# Nanobody mutations against an HxlR-family regulator

The target was an HxlR-family DNA-binding transcriptional regulator from Amycolatopsis.

Target sequence: MTPQYRALLQILANKWSAPIIAELEKGPKRFGELRHNLLGVNPKVLVQTLRRLEEFGLVERKIYPTVPLHVEYSLTELGHRSTEPLRAVLAWAENYVDRCRPSTASSASLRVPAGRQPARPCPCRARTRAPS

Starting nanobody, numbered sequentially along the chain: QVQLVESGGGLVQPGGSLRLSCVASGFTESDYYSNWFRQAPGKEREFVAGVRAYDDYTYYADSVKGRFTVSRDDAKNTVYLQMNSLKPEDTGVYYCKRLSENSSSPLWGQGTQVTVSS

This is the structural model for those sequences.
């Protein structure tokens, strides 16, 4: 079903979905633990993303009747299954960015020896290669 | 080289008990997460139970809660899964999985077979 696959891919493509899943792969965590480990996350965005992951069945929220109340997030079975494909996509994306990311604007071009080239050309689709 | 080896599987009757072991060799980090998974023939792998090493917090799938218990022995670098009141639906290959804060990829064992049948 194309609409179901699109909805799943859109949720997993959210900036914080994969990091949240990776944190919960390590076991259940409270909201504060997730916020602490996910540096730079806006708390409202974290709540919204967790709710969407829960609605899609990747994350579950458990409330333990203690004093004070203990609330935890954990992966569901579907959430656990998503970890390997997400890790593979992220690893590929990280390798792509590292190989294709332009150097800093300052003297970084001076650090590439004129007589040396990368082992292979970077296949960045946004770049054109013109002979000079 | 870090390796995880599961043992303790076997054939048992319904209602019986087994204790699985997951021995980690070469693993020196004290802050780790260790989870058990199982896979029945023709089915997808499913989460069973786990533990966070730094505070010994254990967590369980609903299907095993109250019947299975996770424990650790750091001197032996071993995590255990005590399985009581076993049911035929508990049949499968049991895998241990370990993550650390510093590792980008989990470690998996090769699995140990558990068969529950009359």
């Amino acid at each position: 079903m194309t609409p179901q696959y699109r909805a799943l891919l859109q949720i997993l493509a959210n900036k914080w979905s994969a990091p949240i899943i990776a944190e919960l792969e390590k076991g259940p965590k409270r909201f504060g633990e997730l916020r602490h480990n996910l540096l730079g996350v806006n708390p409202k965005v974290l709540v919204q993303t967790l709710r969407r992951l829960e609605e899609f069945g990747l994350v579950e929220r458990k409330i333990y009747p203690t004093v004070p109340l203990h609330v935890e997030y954990s992966l569901t079975e579907l959430g656990h299954r998503s970890t390997e494909p997400l890790r593979a996509v992220l690893a590929w994306a990280e390798n792509y960015v590292d190989r294709c990311r332009p150097s800093t604007a300052s003297s970084a071009s001076l650090r590439v020896p004129a007589g040396r080239q990368p082992a292979r050309p970077c296949p960045c689709r946004a770049r054109t290669r013109a002979p000079s | 080289q870090v390796q995880l080896v599961e043992s303790g599987g076997g054939l048992v009757q319904p209602g019986g008990s087994l204790r699985l072991s997951c021995v980690a060799s070469g693993f020196t980090e004290s802050d780790y997460y260790s989870n058990w998974f199982r896979q029945a023939p023709g089915k997808e792998r499913e989460f069973v139970a786990g533990v966070r090493a730094y505070d010994d917090y254990t967590y369980y799938a609903d299907s095993v809660k109250g019947r299975f218990t996770v424990s650790r022995d750091d001197a032996k670098n071993t995590v255990y899964l005590q399985m009581n009141s076993l049911k035929p639906e508990d049949t499968g290959v049991y895998y241990c999985k370990r993550l650390s804060e510093n590792s980008s990829s989990p470690l998996w064992g090769q699995g140990t077979q558990v068969t529950v049948s009359s």

All structures and binding changes reported here were predicted by computation rather than observed.

## Tyr57Ser

In the starting design, which served as the first template, binder Tyr57 in CDR2 packed against target Pro28 and hydrogen-bonded to target Glu72. The Tyr57Ser variant was predicted to bind far less strongly than the template and was set aside. It could not be placed reliably on the target. Serine keeps a hydroxyl but is much shorter, so losing the ring that covered the proline was the likely cost.

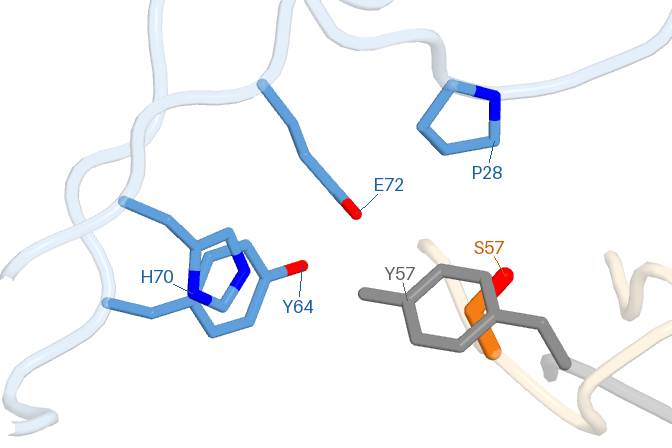
Tyr57Ser beside target Pro28 and Glu72, with the old side chain in gray, the new one in orange and target residues in blue. Each close-up shows one of several predicted models, with close polar atoms joined by dashes; only those that persist from model to model count as bonds in the text.

## Tyr54Asp

Binder Tyr54, also in CDR2, had no consistent contact with the target. Following Tyr54Asp, predicted binding was reduced, and the template was retained. The variant's binding orientation was uncertain, and the contacts offered no explanation.

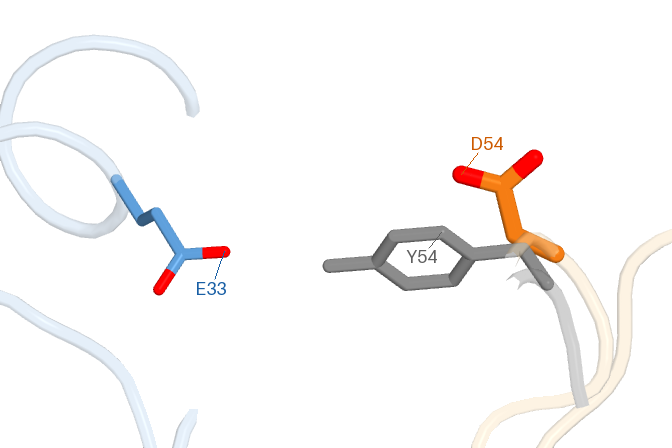
Tyr54Asp shown with target Glu33.

## Leu99Gly

Binder Leu99 in CDR3 rested against Glu25 in a target helix. Leu99Gly, when placed in the template, shifted predicted binding favorably, and this variant became the template.

Gly99 made no lasting contact itself, but binder Tyr33 now packed against Glu25. Binder Arg52 gained a hydrogen bond to the backbone of target Lys26, and binder Trp108 gained one to target Glu84. Removing a bulky, nonpolar side chain from beside a glutamate may have let the surrounding residues settle onto the target.

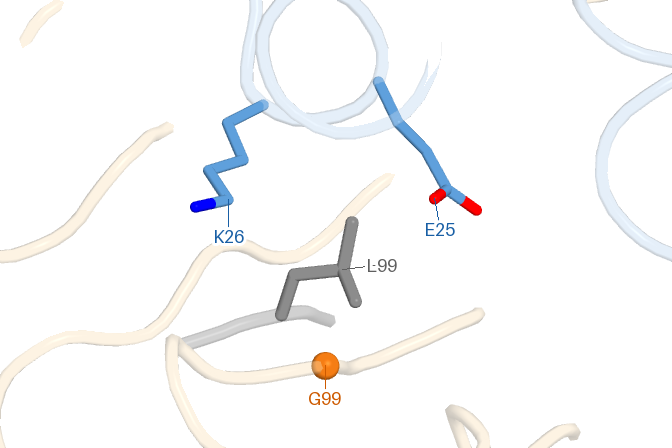
Leu99Gly beside target Glu25 and Lys26.

## Asn35Tyr

Binder Asn35 in CDR1 hydrogen-bonded to the backbone of target Glu25. The Asn35Tyr variant was expected to bind much more weakly than the template and was dropped. No dependable complex emerged. A small amide suits a close approach to the target's main chain, whereas a tyrosine ring probably crowded the site and forfeited that bond.

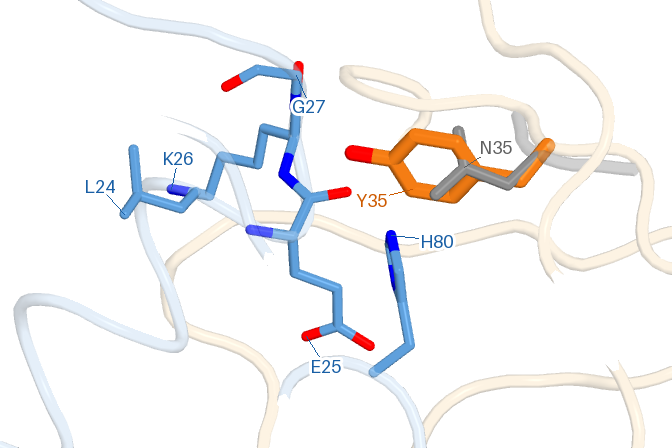
Asn35Tyr overlaid on the template's pose, near target Glu25, Lys26 and His80.

## Tyr54Asp with Gly99 present

Binder Tyr54 still lacked a stable target contact in the Leu99Gly template. Following Tyr54Asp in this background, computed binding was enhanced, and the double mutant became the template.

Asp54 formed no regular contact either, although binder Arg52 gained packing against target Lys26. The effect may have been indirect, through the arrangement of CDR2. The contacts did not explain why the same mutation had opposite outcomes, but its predicted value evidently varied with the background.

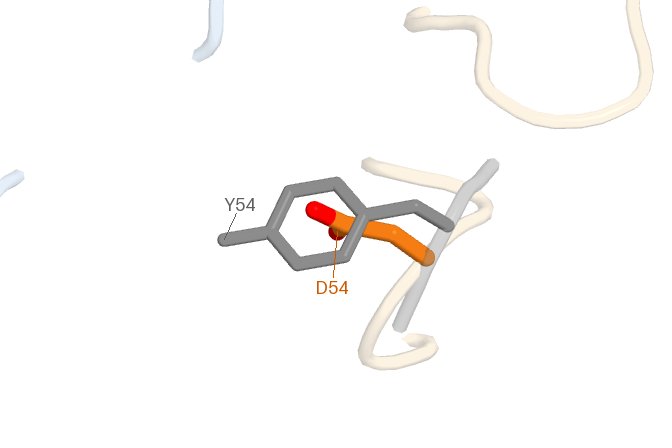
Tyr54Asp, with no target residue close enough to be drawn.

## Tyr59Arg

Binder Tyr59 in CDR2 lay across target Lys26, Gly27 and Pro28, where a helix gives way to a loop, and hydrogen-bonded to the Lys26 backbone. Tyr59Arg shifted predicted binding sharply for the worse and was not kept. The variant found no convincing position on the target. Arginine is long enough to reach, but probably could not reproduce the rigid aromatic face that covered this turn.

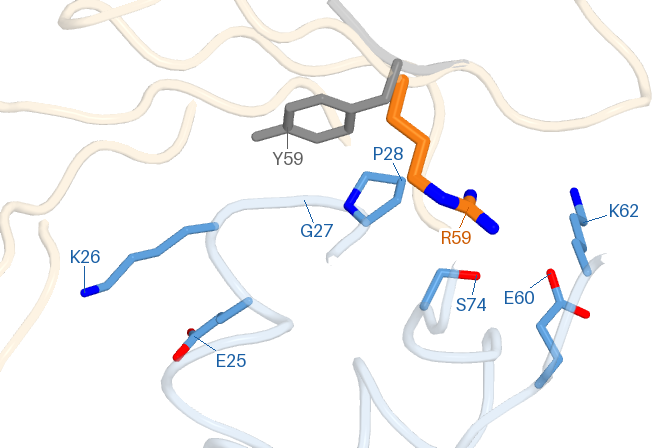
Tyr59Arg overlaid on the template's pose, near target Lys26, Gly27 and Pro28.

## Ser104Asp

Binder Ser104 in CDR3 only grazed target Arg87. The Ser104Asp variant was modelled as binding far less strongly than the template, so serine stayed.

The nanobody moved on the target, and Asp104 formed no persistent contact, even with the oppositely charged Arg87. Binder Glu101 lost its salt bridge to target Lys26. Like-charge pairings also disappeared, binder Glu101 with target Glu23 and binder Lys65 with target Lys62, but this relief apparently did not compensate. A larger, charged side chain may have disturbed the shape of CDR3.

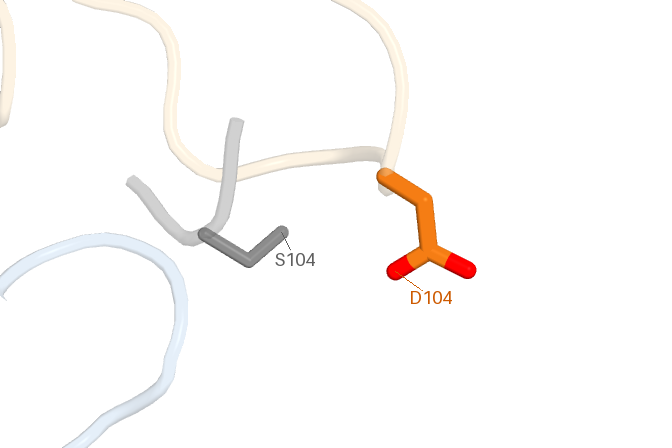
Ser104Asp with the template laid onto the variant's pose and no target residue near enough to draw.

## Tyr33Leu

Binder Tyr33 in CDR1 packed against target Glu25 and Lys26. Following Tyr33Leu, predicted binding was greatly reduced, and the mutation was discarded. The complex could not be modelled with confidence. Tyrosine can lie along the carbon stems of charged residues while tolerating their polar ends, a role that branched, wholly nonpolar leucine presumably filled poorly.

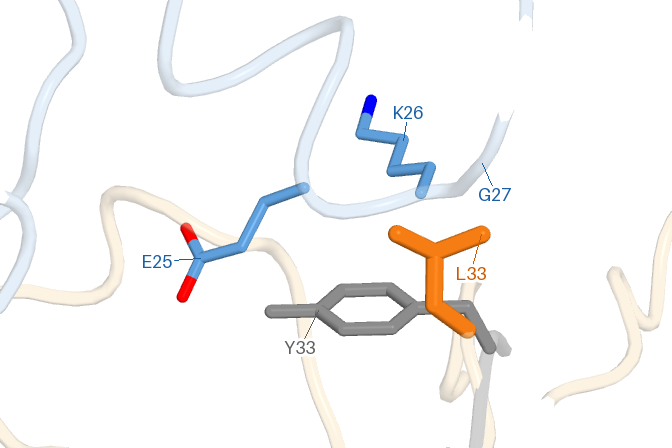
Tyr33Leu overlaid on the template's pose, beside target Glu25, Lys26 and Gly27.

## Tyr59Gln

This mutation put an amide in place of binder Tyr59, which covered target Lys26 through Pro28 and bonded to the Lys26 backbone. Tyr59Gln moved expected binding strongly in the unfavorable direction, and the template stood. No clear binding mode was found. Glutamine can form hydrogen bonds and carries no charge, so its similarity in outcome to arginine pointed to the missing ring as the problem.

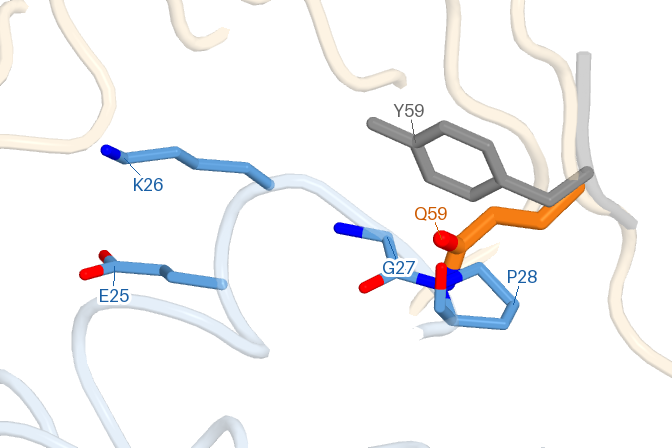
Tyr59Gln overlaid on the template's pose, near target Glu25 through Pro28.

## Tyr33Ser

Binder Tyr33, lying against target Glu25 and Lys26, was next shortened to serine. The variant was predicted to bind much less strongly than the template and was rejected. Its placement was unreliable. Neither a small hydroxyl group nor leucine's nonpolar bulk had substituted for tyrosine, suggesting that the broad ring mattered here.

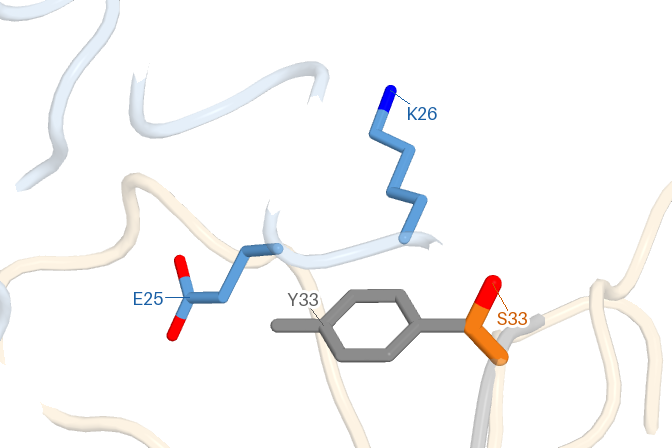
Tyr33Ser overlaid on the template's pose, beside target Glu25 and Lys26.

## Tyr57Met

Binder Tyr57 still contacted target Pro28 and hydrogen-bonded to Glu72 on a target strand. Following Tyr57Met, computed binding fell steeply, and tyrosine was retained. The variant had no well-defined orientation. Methionine supplies more hydrophobic bulk than serine, but its flexible chain probably made a poor substitute for a flat surface against proline.

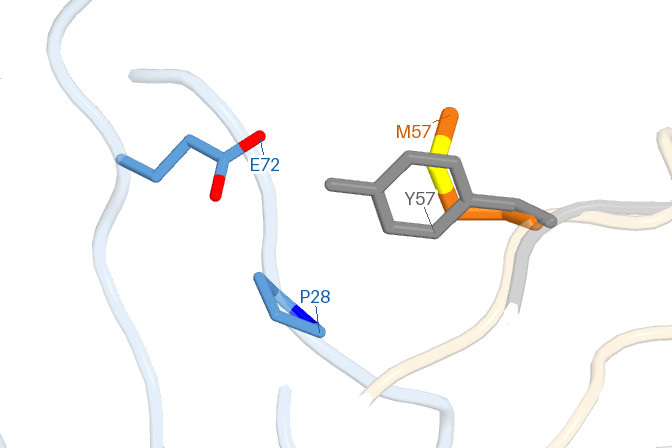
Tyr57Met overlaid on the template's pose, with target Pro28 and Glu72.

## Asn102Asp

Binder Asn102 in CDR3 did not touch the target consistently. Asn102Asp, when placed in the template, caused a large unfavorable shift in predicted binding and was not adopted. No trustworthy complex was obtained, and the contacts did not account for the loss. Since the shape hardly changed, one possibility was that the added negative charge sat poorly next to binder Glu101 or near target Glu25.

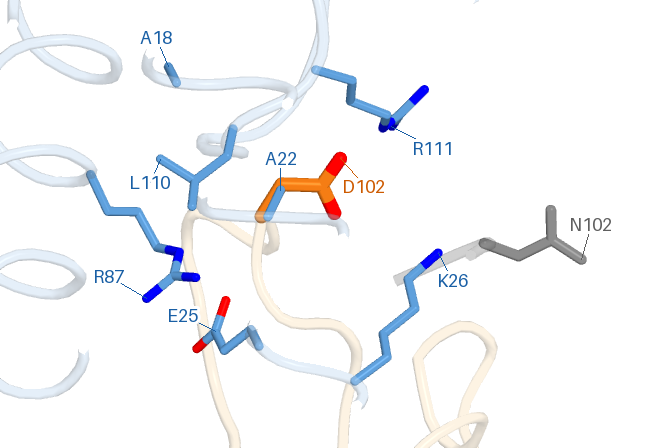
Asn102Asp overlaid on the template's pose, with target Glu25, Lys26 and Arg87 among the residues drawn.

## Tyr59Gly

This mutation removed the side chain of binder Tyr59, which spanned target Lys26, Gly27 and Pro28. The variant was expected to bind far more weakly than the template and went no further. It did not settle into a credible pose. With glycine, glutamine and arginine all faring alike, the simplest inference was that this turn needed tyrosine's packing, perhaps together with its hydrogen bond.

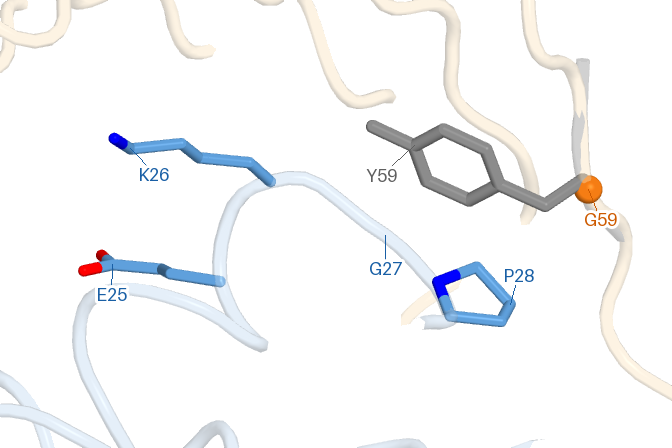
Tyr59Gly overlaid on the template's pose, near target Glu25 through Pro28.

## Tyr57Phe

Binder Tyr57 met target Pro28 with its ring and target Glu72 with its hydroxyl. Following Tyr57Phe, predicted binding was essentially unaltered, and the template kept tyrosine.

Phe57 still packed against Pro28 but lost the hydrogen bond to Glu72. Taken with the serine and methionine variants, this indicated that the aromatic ring did most of the work and that the hydroxyl was dispensable.

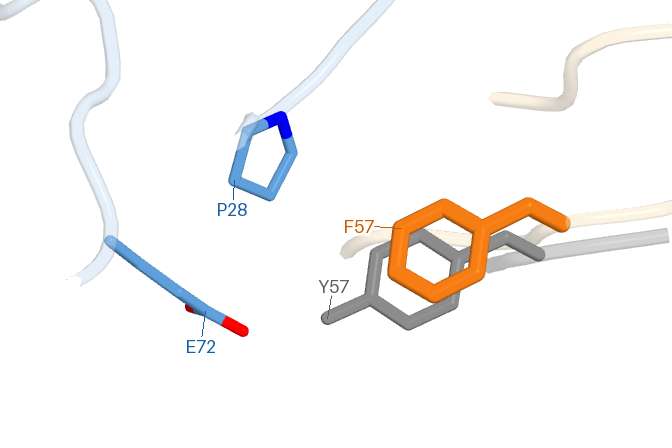
Tyr57Phe beside target Pro28 and Glu72.

## Ser104Gly

Binder Ser104, at the fringe of target Arg87, was this time replaced by glycine. Ser104Gly shifted computed binding favorably and was carried into the template.

Gly104 remained only marginally in touch with Arg87, and the contact changes appeared in CDR2. Binder Arg52 gave up its packing and backbone hydrogen bond with target Lys26 and moved away from the like charge of target Lys29. It instead packed against target Gly27 and formed a salt bridge with target Glu33, while binder Tyr57 added packing against target Glu72. Glycine may have allowed a CDR3 conformation that seated the whole nanobody better, which would also fit the poor result with aspartate.

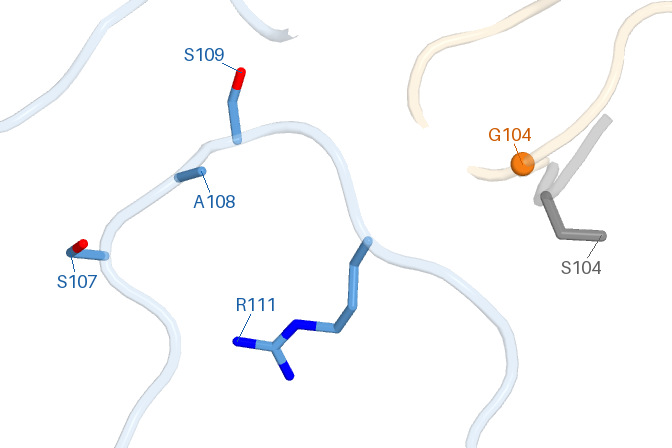
Ser104Gly shown with target Ser107, Ala108, Ser109 and Arg111.

## Asp55Gly

Binder Asp55 in CDR2 sat close to the like charge of target Glu33. The Asp55Gly variant was predicted to bind about as strongly as the template and was not taken forward.

Gly55 had no sustained target contact, and the backbone of binder Glu101 gained a hydrogen bond to target Lys26. The repulsion may have been weak to begin with, or its removal may have been offset by a looser loop.

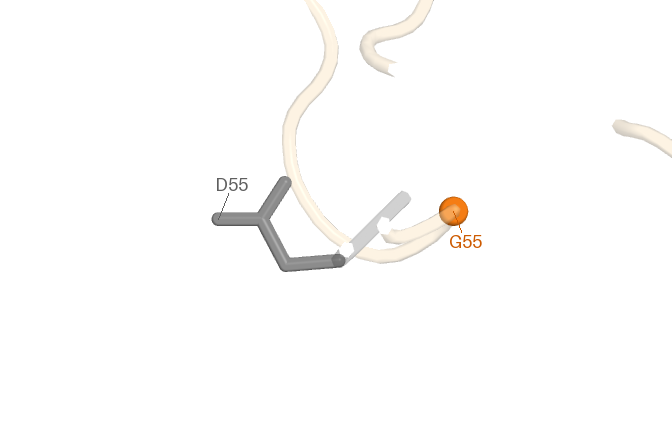
Asp55Gly with the template laid onto the variant's pose and no target residue within drawing range.

## Ser105Asn

Binder Ser105 in CDR3 made only glancing contact with target Arg87. Following Ser105Asn, modelled binding was about the same, and serine remained. Asn105 brushed Arg87 just as lightly, suggesting that this peripheral site accepted either small, neutral polar residue.

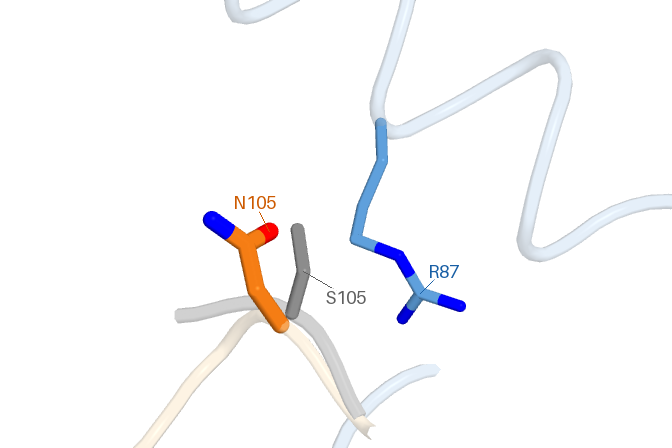
Ser105Asn beside target Arg87.

## Pro106Glu

Binder Pro106 in CDR3 packed against Arg87 on a target helix. Pro106Glu, when placed in the template, shifted predicted binding very unfavorably and was left out. The variant's position on the target was unresolved. Although glutamate could in principle pair with arginine, it removed proline's compact packing surface and backbone restraint. It may also have been repelled by target Glu25 and Glu84.

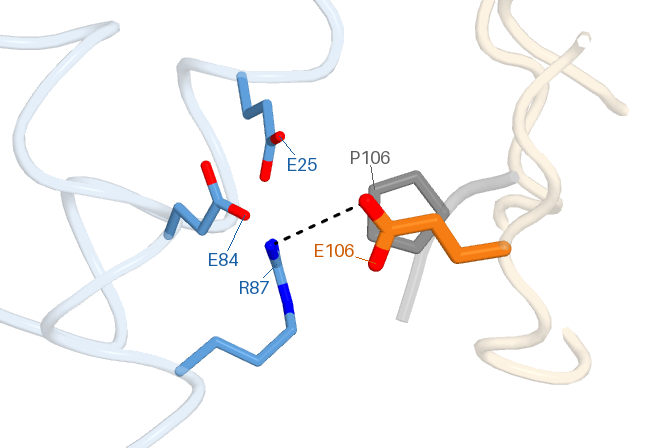
Pro106Glu near target Glu25, Glu84 and Arg87.

## The final design

The best design combined Leu99Gly, Tyr54Asp and Ser104Gly. It was predicted to bind far better than the starting nanobody, with moderate confidence in the modelled interface.

Final sequence: QVQLVESGGGLVQPGGSLRLSCVASGFTESDYYSNWFRQAPGKEREFVAGVRADDDYTYYADSVKGRFTVSRDDAKNTVYLQMNSLKPEDTGVYYCKRGSENSGSPLWGQGTQVTVSS

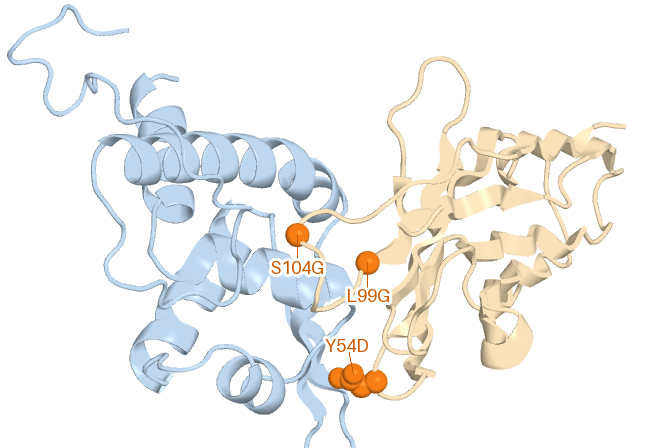
The final complex, with the target in pale blue, the binder in pale orange and side chains that differ from the start as orange spheres.

## What the predictions favored for this target

The predictions favored aromatic side chains over target Glu25 through Pro28. On the binder, this meant tyrosine at 33 against Glu25 and Lys26, tyrosine at 59 over Gly27 and Pro28, and tyrosine or phenylalanine at 57 against Pro28. They also favored the small amide of binder Asn35 at the target Glu25 backbone, and binder Pro106 against target Arg87.

Other contacts were present but never tested by mutation. Binder Arg52 and Lys97 formed salt bridges with target Glu33 and Glu25, respectively. In the binder framework, Phe37 and Phe47 packed against target His80, and Glu44 against target Arg81.

The predicted gains came from positions that ended up with little or no direct contact: glycine at binder 99 and 104, and aspartate at 54 once Gly99 was present. The changes to avoid were nonaromatic replacements at binder 33, 57 and 59, a bulky ring at 35, and acidic residues at 102, 104 and 106, despite the positive charge of target Arg87 near CDR3.